Designing a nanobody against a Vibrionaceae HNH endonuclease

The target is an HNH endonuclease from Vibrionaceae.

Target sequence: MLTGTRAVSREDQQALDGQRAKKAKKLSDDSLRARAEKGRKKPSTYQQSTTQYERSVWVAEYAKRLANGICQLCLQPAPFENAKGVSYLETHHIVWLAKCGEDTIANTVALCPNCHKKMHIVDDKKDVEILQQRAKPLGDGA

Starting nanobody sequence: QVQLQESGGGLVQAGGSLRLSCAASGSITSDNPMGWYRQAPGKQREFVAISHGGETFYAGSVKGRFTISRDNAKNTVYLQMNSLEPEDTAVYYCNVHIDQRKYWGQGTQVTVSA

Here is the predicted structure of the unmutated complex.
């Protein structure tokens, strides 16, 4: 890749990945294994542009403090801690920013990685309602 | 510096009940999760139950048999253990979360005989 960076739209890469995934799912275990063993040991790279939203570090940290190491969807303790012993949770906007959700305490929860990914992939309406009940507004009791 | 003191462990026959208590010293509120883990000999410590902000959650192996409760005025959490089985034999540890970190008690032994 010495002749400049190849730009790939997100939509084009997702379509190609989808086609490859469908083919892989149709293969027998033996055929899939043969292809997996023949492939490169180091993957290629590409650059991709996406739209990102600036997020308040204050909202994110406060949401994690309110959750205090407990996932707000499954109510389990965080599955692990970082090297400093801090429980690991990820923040999630209940109404997504891309859908005009606000970057506020009332719209932000702290989730374990499993539940966070589930909200992005499944986005179950019952789970959304649960999270809306568990988010705490900033300034409540001030 | 929080300190946790478990009590209520002991020997009980299968099918019996025990109630564990854990008192926390220091500035603990209902917003600090408190709960129970257990560790059987030769196994890793495993989650049992947690109480946070009026919500509770239980490990699948104890759900329906164990009940966690709290007395916020006493900074104390309880674990009512019913229908005990030999597999529940373990050292039970209280914990509390402060500033996203877990703090542990010394543990209390629970032994369930067949």
């Amino acid at each position: 890749m010495l002749t400049g960076t190849r730009a790939v739209s997100r939509e084009d890469q997702q379509a190609l990945d989808g086609q490859r995934a469908k083919k892989a799912k149709k293969l027998s275990d033996d055929s899939l294994r043969a292809r997996a063993e023949k492939g490169r040991k180091k993957p290629s790279t590409y650059q991709q542009s996406t739209t990102q939203y600036e997020r308040s570090v204050w909202v994110a940290e406060y949401a994690k403090r309110l959750a205090n190491g407990i996932c707000q969807l499954c109510l389990q303790p965080a599955p692990f801690e970082n090297a400093k012993g801090v429980s690991y949770l990820e923040t999630h906007h209940i109404v997504w920013l891309a859908k005009c959700g606000e970057d506020t305490i009332a719209n932000t929860v702290a989730l374990c990685p499993n539940c966070h990914k589930k909200m992005h992939i499944v986005d179950d309406k019952k789970d959304v309602e649960i999270l809306q009940q568990r988010a705490k507004p900033l300034g409540d009791g001030a | 510096q929080v300190q946790l003191q478990e009590s209520g462990g002991g020997l009980v026959q299968a099918g019996g009940s025990l109630r564990l208590s854990c008192a926390a010293s220091g500035s603990i509120t209902s917003d600090n999760p408190m709960g129970w883990y257990r560790q059987a000999p030769g196994k890793q410590r495993e989650f049992v139950a947690i109480s946070h902000g009026g919500e509770t959650f239980y490990a699948g192996s104890v759900k329906g048999r164990f009940t966690i409760s709290r007395d916020n005025a006493k900074n104390t959490v309880y674990l009512q253990m019913n229908s005990l089985e030999p597999e529940d034999t373990a050292v039970y540890y209280c914990n509390v979360h402060i500033d996203q970190r877990k703090y542990w008690g010394q543990g209390t032994q629970v032994t369930v005989s067949a």

All structures and outcomes described here are computational predictions, not laboratory measurements.

What consequence does the binder change P33N have for predicted binding? Binding is predicted to become far weaker than in the starting design, which remains the current lead. In the binder's CDR1 loop, P33 rests against target N68 and I70, whereas the asparagine candidate cannot be placed on the target with confidence. Proline stiffens a loop and offers a compact nonpolar surface, and asparagine may give up both advantages.

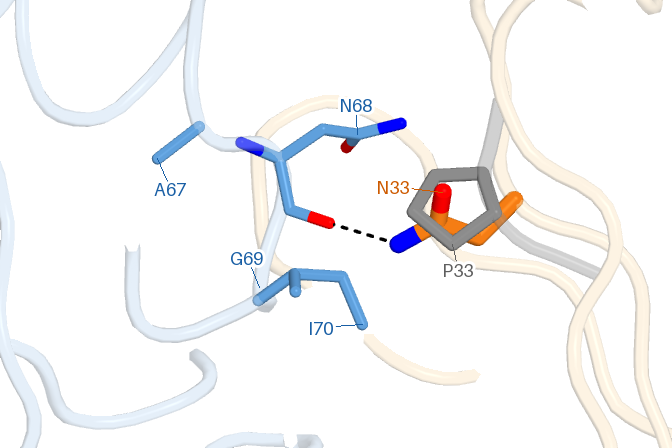
Binder change P33N beside target A67, N68, G69 and I70, with the old side chain gray, the new one orange and the target's residues blue. Dashes in these pictures mark polar contacts in a single prediction; some don't hold up in repeat predictions, and the text doesn't count them.

Compared with the current lead, does the I98Y candidate have improved predicted binding? No, predicted binding declines sharply. Binder I98, in CDR3, only grazes target N68, yet tyrosine leaves the complex without a reliable arrangement. So slight a contact does not explain the loss, though the larger ring might disturb the loop's shape.

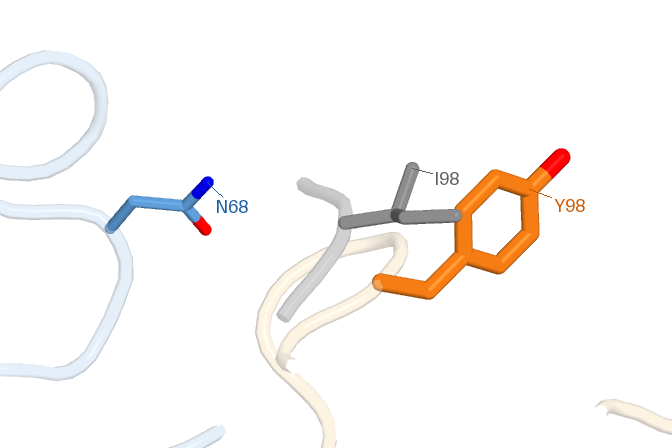
Binder change I98Y beside target N68.

Does E55Y leave the binder's predicted affinity as it is? No, predicted affinity increases, and this candidate becomes the current lead. Binder E55, in CDR2, lies against target L75 and forms a salt bridge with target R134. Tyrosine gives up the salt bridge but packs against both residues, while binder H52 gains contact with target L138. Arginine has a hydrocarbon stem as well as a charge, and covering this patch may be worth more than pairing with that charge.

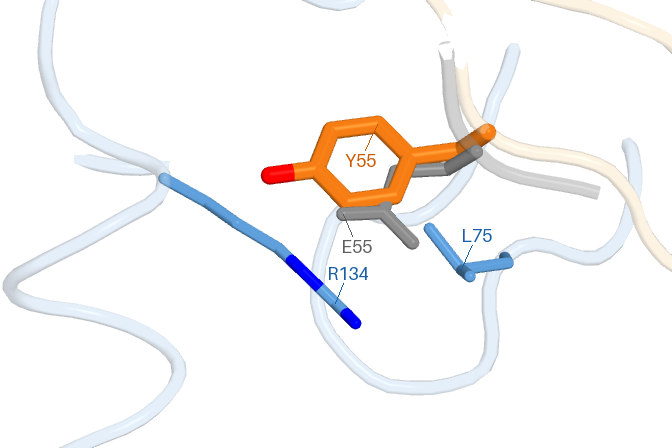
Binder change E55Y with target L75 and R134.

Does the H52Y candidate retain, exceed or fall short of the current lead's predicted binding? It falls short. Binder H52, in CDR2, nestles against target A67, I70 and L138, and tyrosine keeps only I70 and L138. New contacts appear elsewhere, including binder Y37 with target P77, but binder D31 loses its backbone hydrogen bond to target N68 and binder Y55 parts from target L75. The larger ring seems to shift the binder into a less favorable fit.

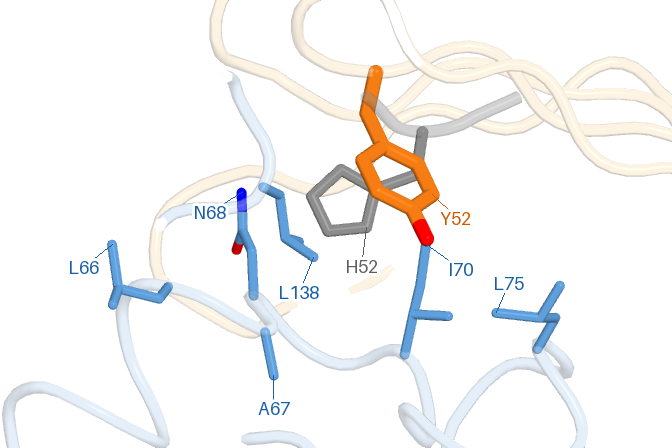
Binder change H52Y among target L66, A67, N68, I70, L75 and L138.

Might the R101L candidate be expected to bind more poorly? Yes, poorer binding is expected. Binder R101, in CDR3, donates a hydrogen bond to the backbone of target K84 and leans on target V86. Leucine touches target G85 and V86, but its side chain has neither a hydrogen bond donor nor a positive charge. Nonpolar contact alone appears insufficient beside this target loop.

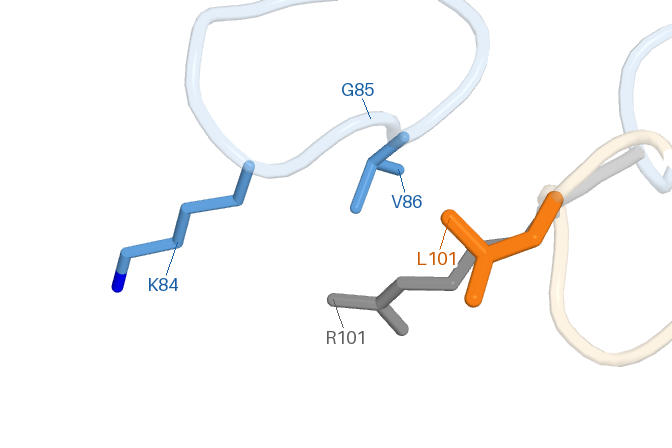
Binder change R101L with target K84, G85 and V86.

What does R101E, at the same binder position, do to predicted binding? It becomes far weaker. Where arginine reaches the target's K84 backbone and V86, glutamate yields no trustworthy model of the complex. Backbone carbonyl oxygens carry a partial negative charge, so an acidic side chain may suit this spot even less than neutral leucine does.

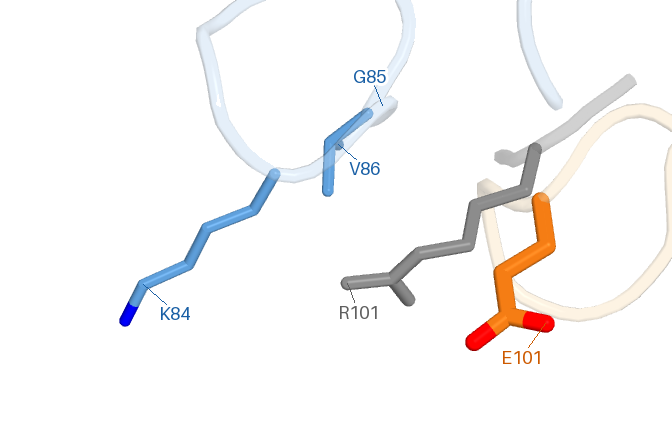
Binder change R101E, overlaid on the earlier design's pose, with target K84, G85 and V86.

Set against the current lead, is the N32T candidate predicted to bind better? No, predicted binding is on a par, and the change is not kept. Binder N32, in CDR1, just brushes target N68, and threonine makes no lasting target contact. Elsewhere, gains such as binder Q100 meeting target R65 may offset losses such as binder H52 leaving target A67 and L138.

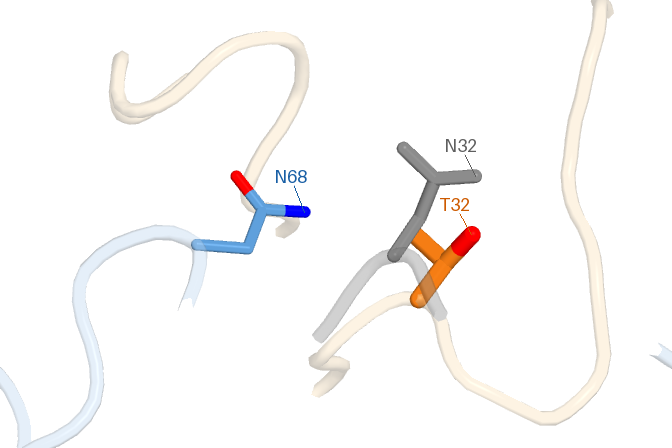
Binder change N32T beside target N68.

Does P33F leave the binder's predicted affinity intact? No, predicted affinity drops steeply. Proline's fit against target N68 and I70 gives way to an uncertain placement of the whole binder. Since polar asparagine and bulky, nonpolar phenylalanine both fare badly, proline's small ring or its restraint on the backbone probably matters more than hydrophobicity alone.

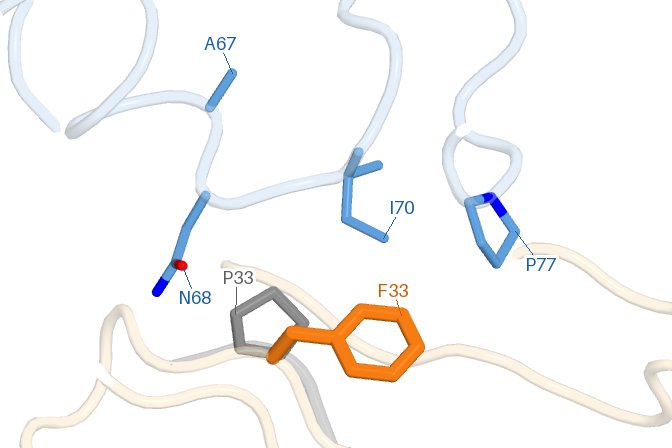
Binder change P33F, overlaid on the earlier design's pose, with target A67, N68, I70 and P77.

Is the Q100G candidate predicted to match, exceed or fall short of the current lead's binding? It falls far short. Binder Q100, in CDR3, hydrogen bonds to target E61 and lies along target K64 and V86, while its backbone bonds to target N68 and S87. With glycine, no dependable bound arrangement emerges. Glycine removes the side chain, and its flexibility may also unsettle those backbone bonds.

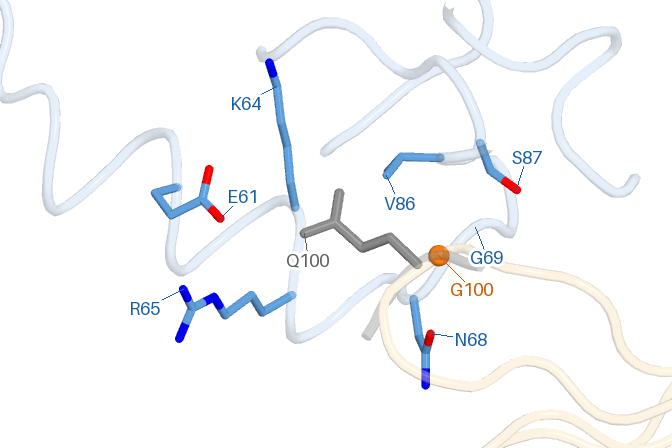
Binder change Q100G among target E61, K64, N68, V86 and S87.

Might H52L be expected to weaken the binder's hold on the target? Yes, much poorer binding is expected. Histidine sits against target A67, I70 and L138, a nonpolar patch that could seem suited to leucine, but the leucine candidate finds no convincing position on the target. Together with the tyrosine result, this suggests that the site prefers a small, flat ring with polar atoms.

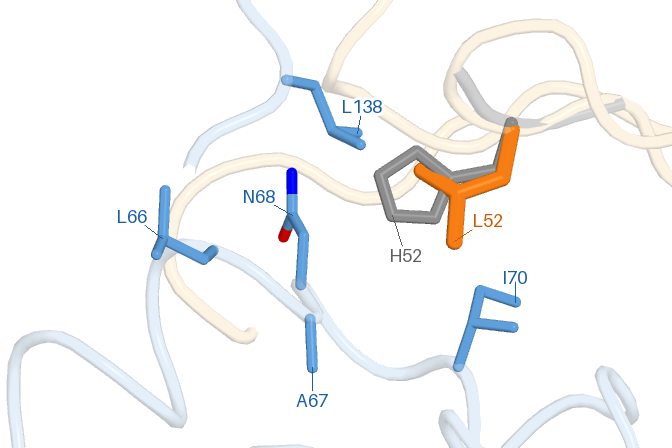
Binder change H52L, overlaid on the earlier design's pose, with target L66, A67, N68, I70 and L138.

What consequence does Q100H have for the binder's predicted binding? It becomes far weaker. Glutamine ties into target E61, K64, N68, V86 and S87, while the histidine complex is too uncertain for contacts to be read. Histidine can form hydrogen bonds too, but its rigid ring probably cannot reproduce glutamine's reach and geometry.

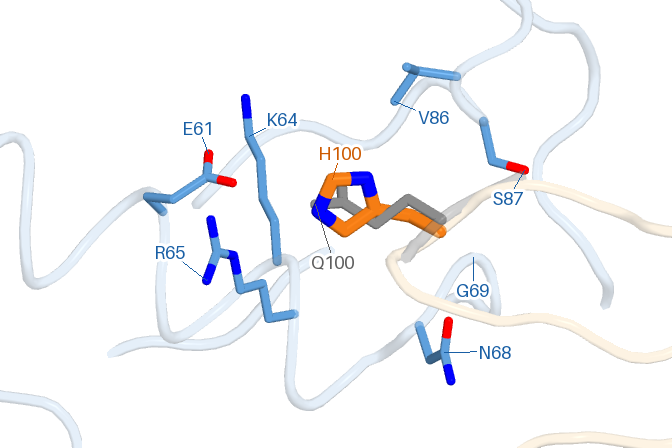
Binder change Q100H among target E61, K64, N68, V86 and S87.

Compared with the current lead, does the D31N candidate show improved predicted binding? Yes, predicted binding improves, and D31N joins E55Y in the current lead. Binder residue 31, in CDR1, makes the same backbone hydrogen bond to target N68 before and after, so the contacts do not explain the gain. Aspartate's salt bridge with target K136, present in the starting design, is already absent before this change, and removing an unpaired charge may help.

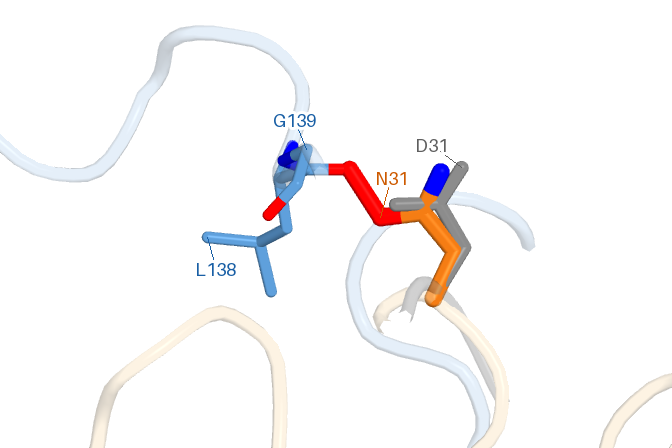
Binder change D31N near target L138 and G139.

Does the binder's predicted affinity stay intact with K102V? No, predicted affinity drops greatly. Binder K102, in CDR3, forms a salt bridge with target E81, and the valine candidate has no reliably modelled binding position. Short, uncharged valine cannot replace that pairing, which is a plausible cause of the loss.

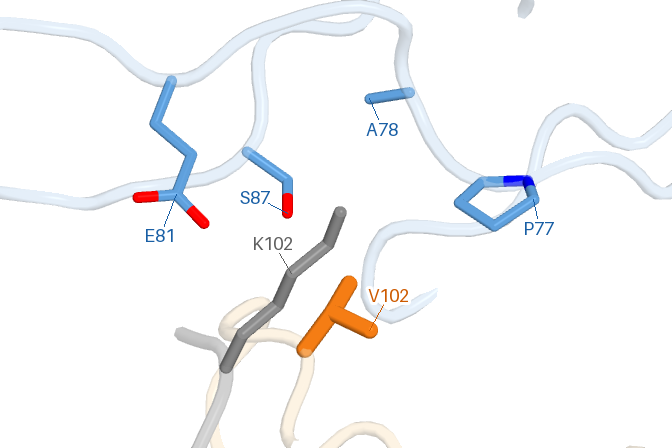
Binder change K102V with target P77, A78, E81 and S87.

Does the F57S candidate retain, exceed or fall short of the current lead's predicted binding? It exceeds it, and F57S is carried forward with D31N and E55Y. Binder F57, in CDR2, presses against target L75 and Q76. Serine still touches target L75 and adds a hydrogen bond to its backbone, while binder F47 picks up target Q76 and binder R101 meets target G85. A small hydroxyl group seems to suit this loop's backbone better than a bulky ring does.

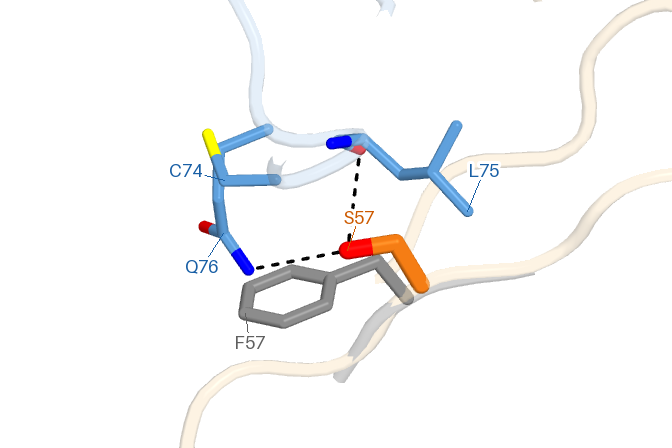
Binder change F57S with target C74, L75 and Q76.

Might the Y55K candidate be expected to bind more poorly? No, predicted binding is similar, and the current lead keeps tyrosine. Lysine at binder position 55 also lies against target L75 and R134, despite bringing a positive charge near the arginine. Binder H52 loses the hydrogen bonds it makes in the current lead to the backbone of target L66 and A67, with no evident net cost. Across glutamate, tyrosine and lysine, packing appears to count for more here than complementary charge.

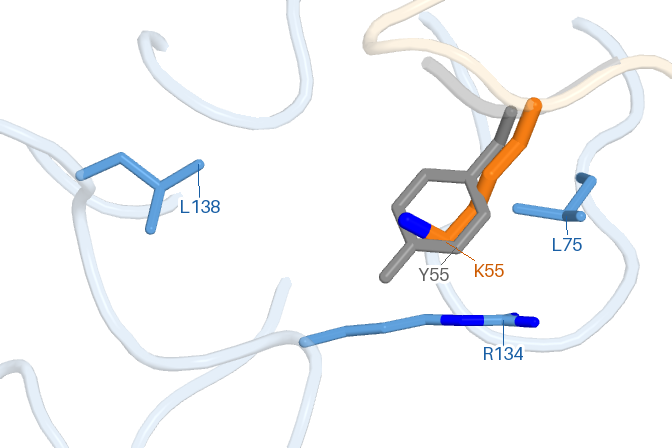
Binder change Y55K with target L75, R134 and L138.

What effect does the binder change R101K have on predicted binding? Essentially none, so arginine stays. Lysine preserves the contacts with target G85 and V86 but lacks the hydrogen bond to the target's K84 backbone. Leucine makes those same contacts in an earlier candidate and fares worse, and glutamate fares far worse, which points to positive charge as more important than that particular bond.

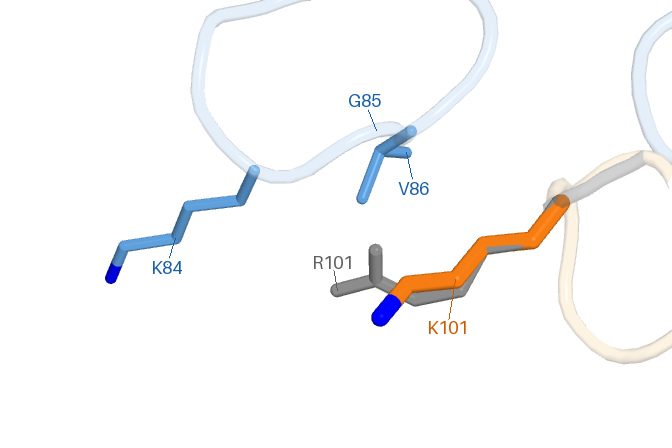
Binder change R101K with target K84, G85 and V86.

Next to the current lead, is the N31I candidate predicted to bind better? No, predicted binding is about level, and asparagine stays. Isoleucine at binder position 31 keeps the backbone hydrogen bond to target N68 but drops the contact that asparagine now has with target L138. Binder H52 also loses its bonds to the backbone of target L66 and A67. That such different neutral residues perform alike supports the idea that shedding aspartate's charge is what helps.

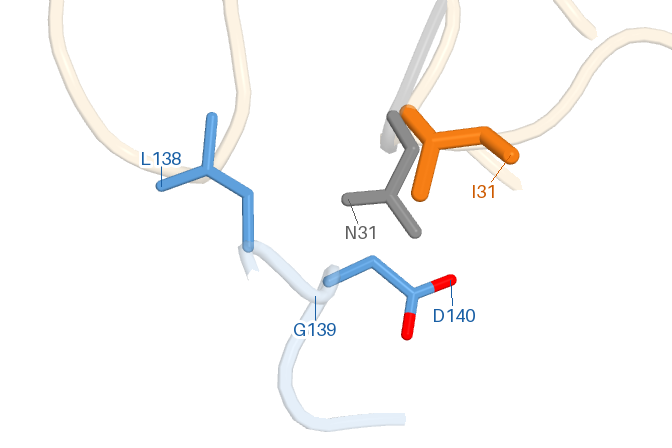
Binder change N31I near target L138, G139 and D140.

The best design overall carries D31N, E55Y and F57S. It is predicted to bind far better than the starting design, and its interface is modelled with moderate confidence.

Its sequence: QVQLQESGGGLVQAGGSLRLSCAASGSITSNNPMGWYRQAPGKQREFVAISHGGYTSYAGSVKGRFTISRDNAKNTVYLQMNSLEPEDTAVYYCNVHIDQRKYWGQGTQVTVSA

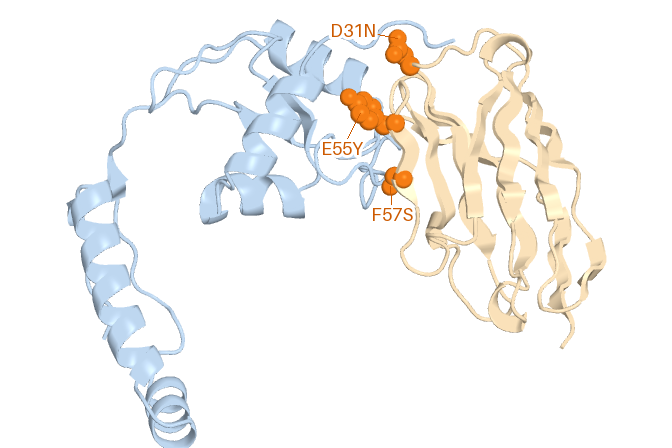
The whole final complex, with the target pale blue, the binder pale orange and the side chains changed by D31N, E55Y and F57S as orange spheres.

What, then, does this target want from a binder? In CDR3, the predictions favor glutamine at binder position 100, bonding to target E61 through its side chain and to target N68 and S87 through its backbone. They also favor arginine or lysine at binder position 101, beside target K84 to V86, and lysine at binder position 102, opposite target E81. Around target N68 and I70, they favor the compact rings of binder P33 and H52, with support from binder I50 and H97, which are not varied here.

Along target L75 to P77, where binder F47 also rests, the predictions favor a small hydrogen-bonding serine at binder position 57. Binder position 55 does best with tyrosine or lysine lying against target L75 and R134, and binder position 31 with a neutral residue. The predictions argue against acidic side chains at binder positions 31, 55 and 101, against tyrosine at 98, against removing the positive charge at 101 or 102, and against replacing binder P33, H52 or Q100.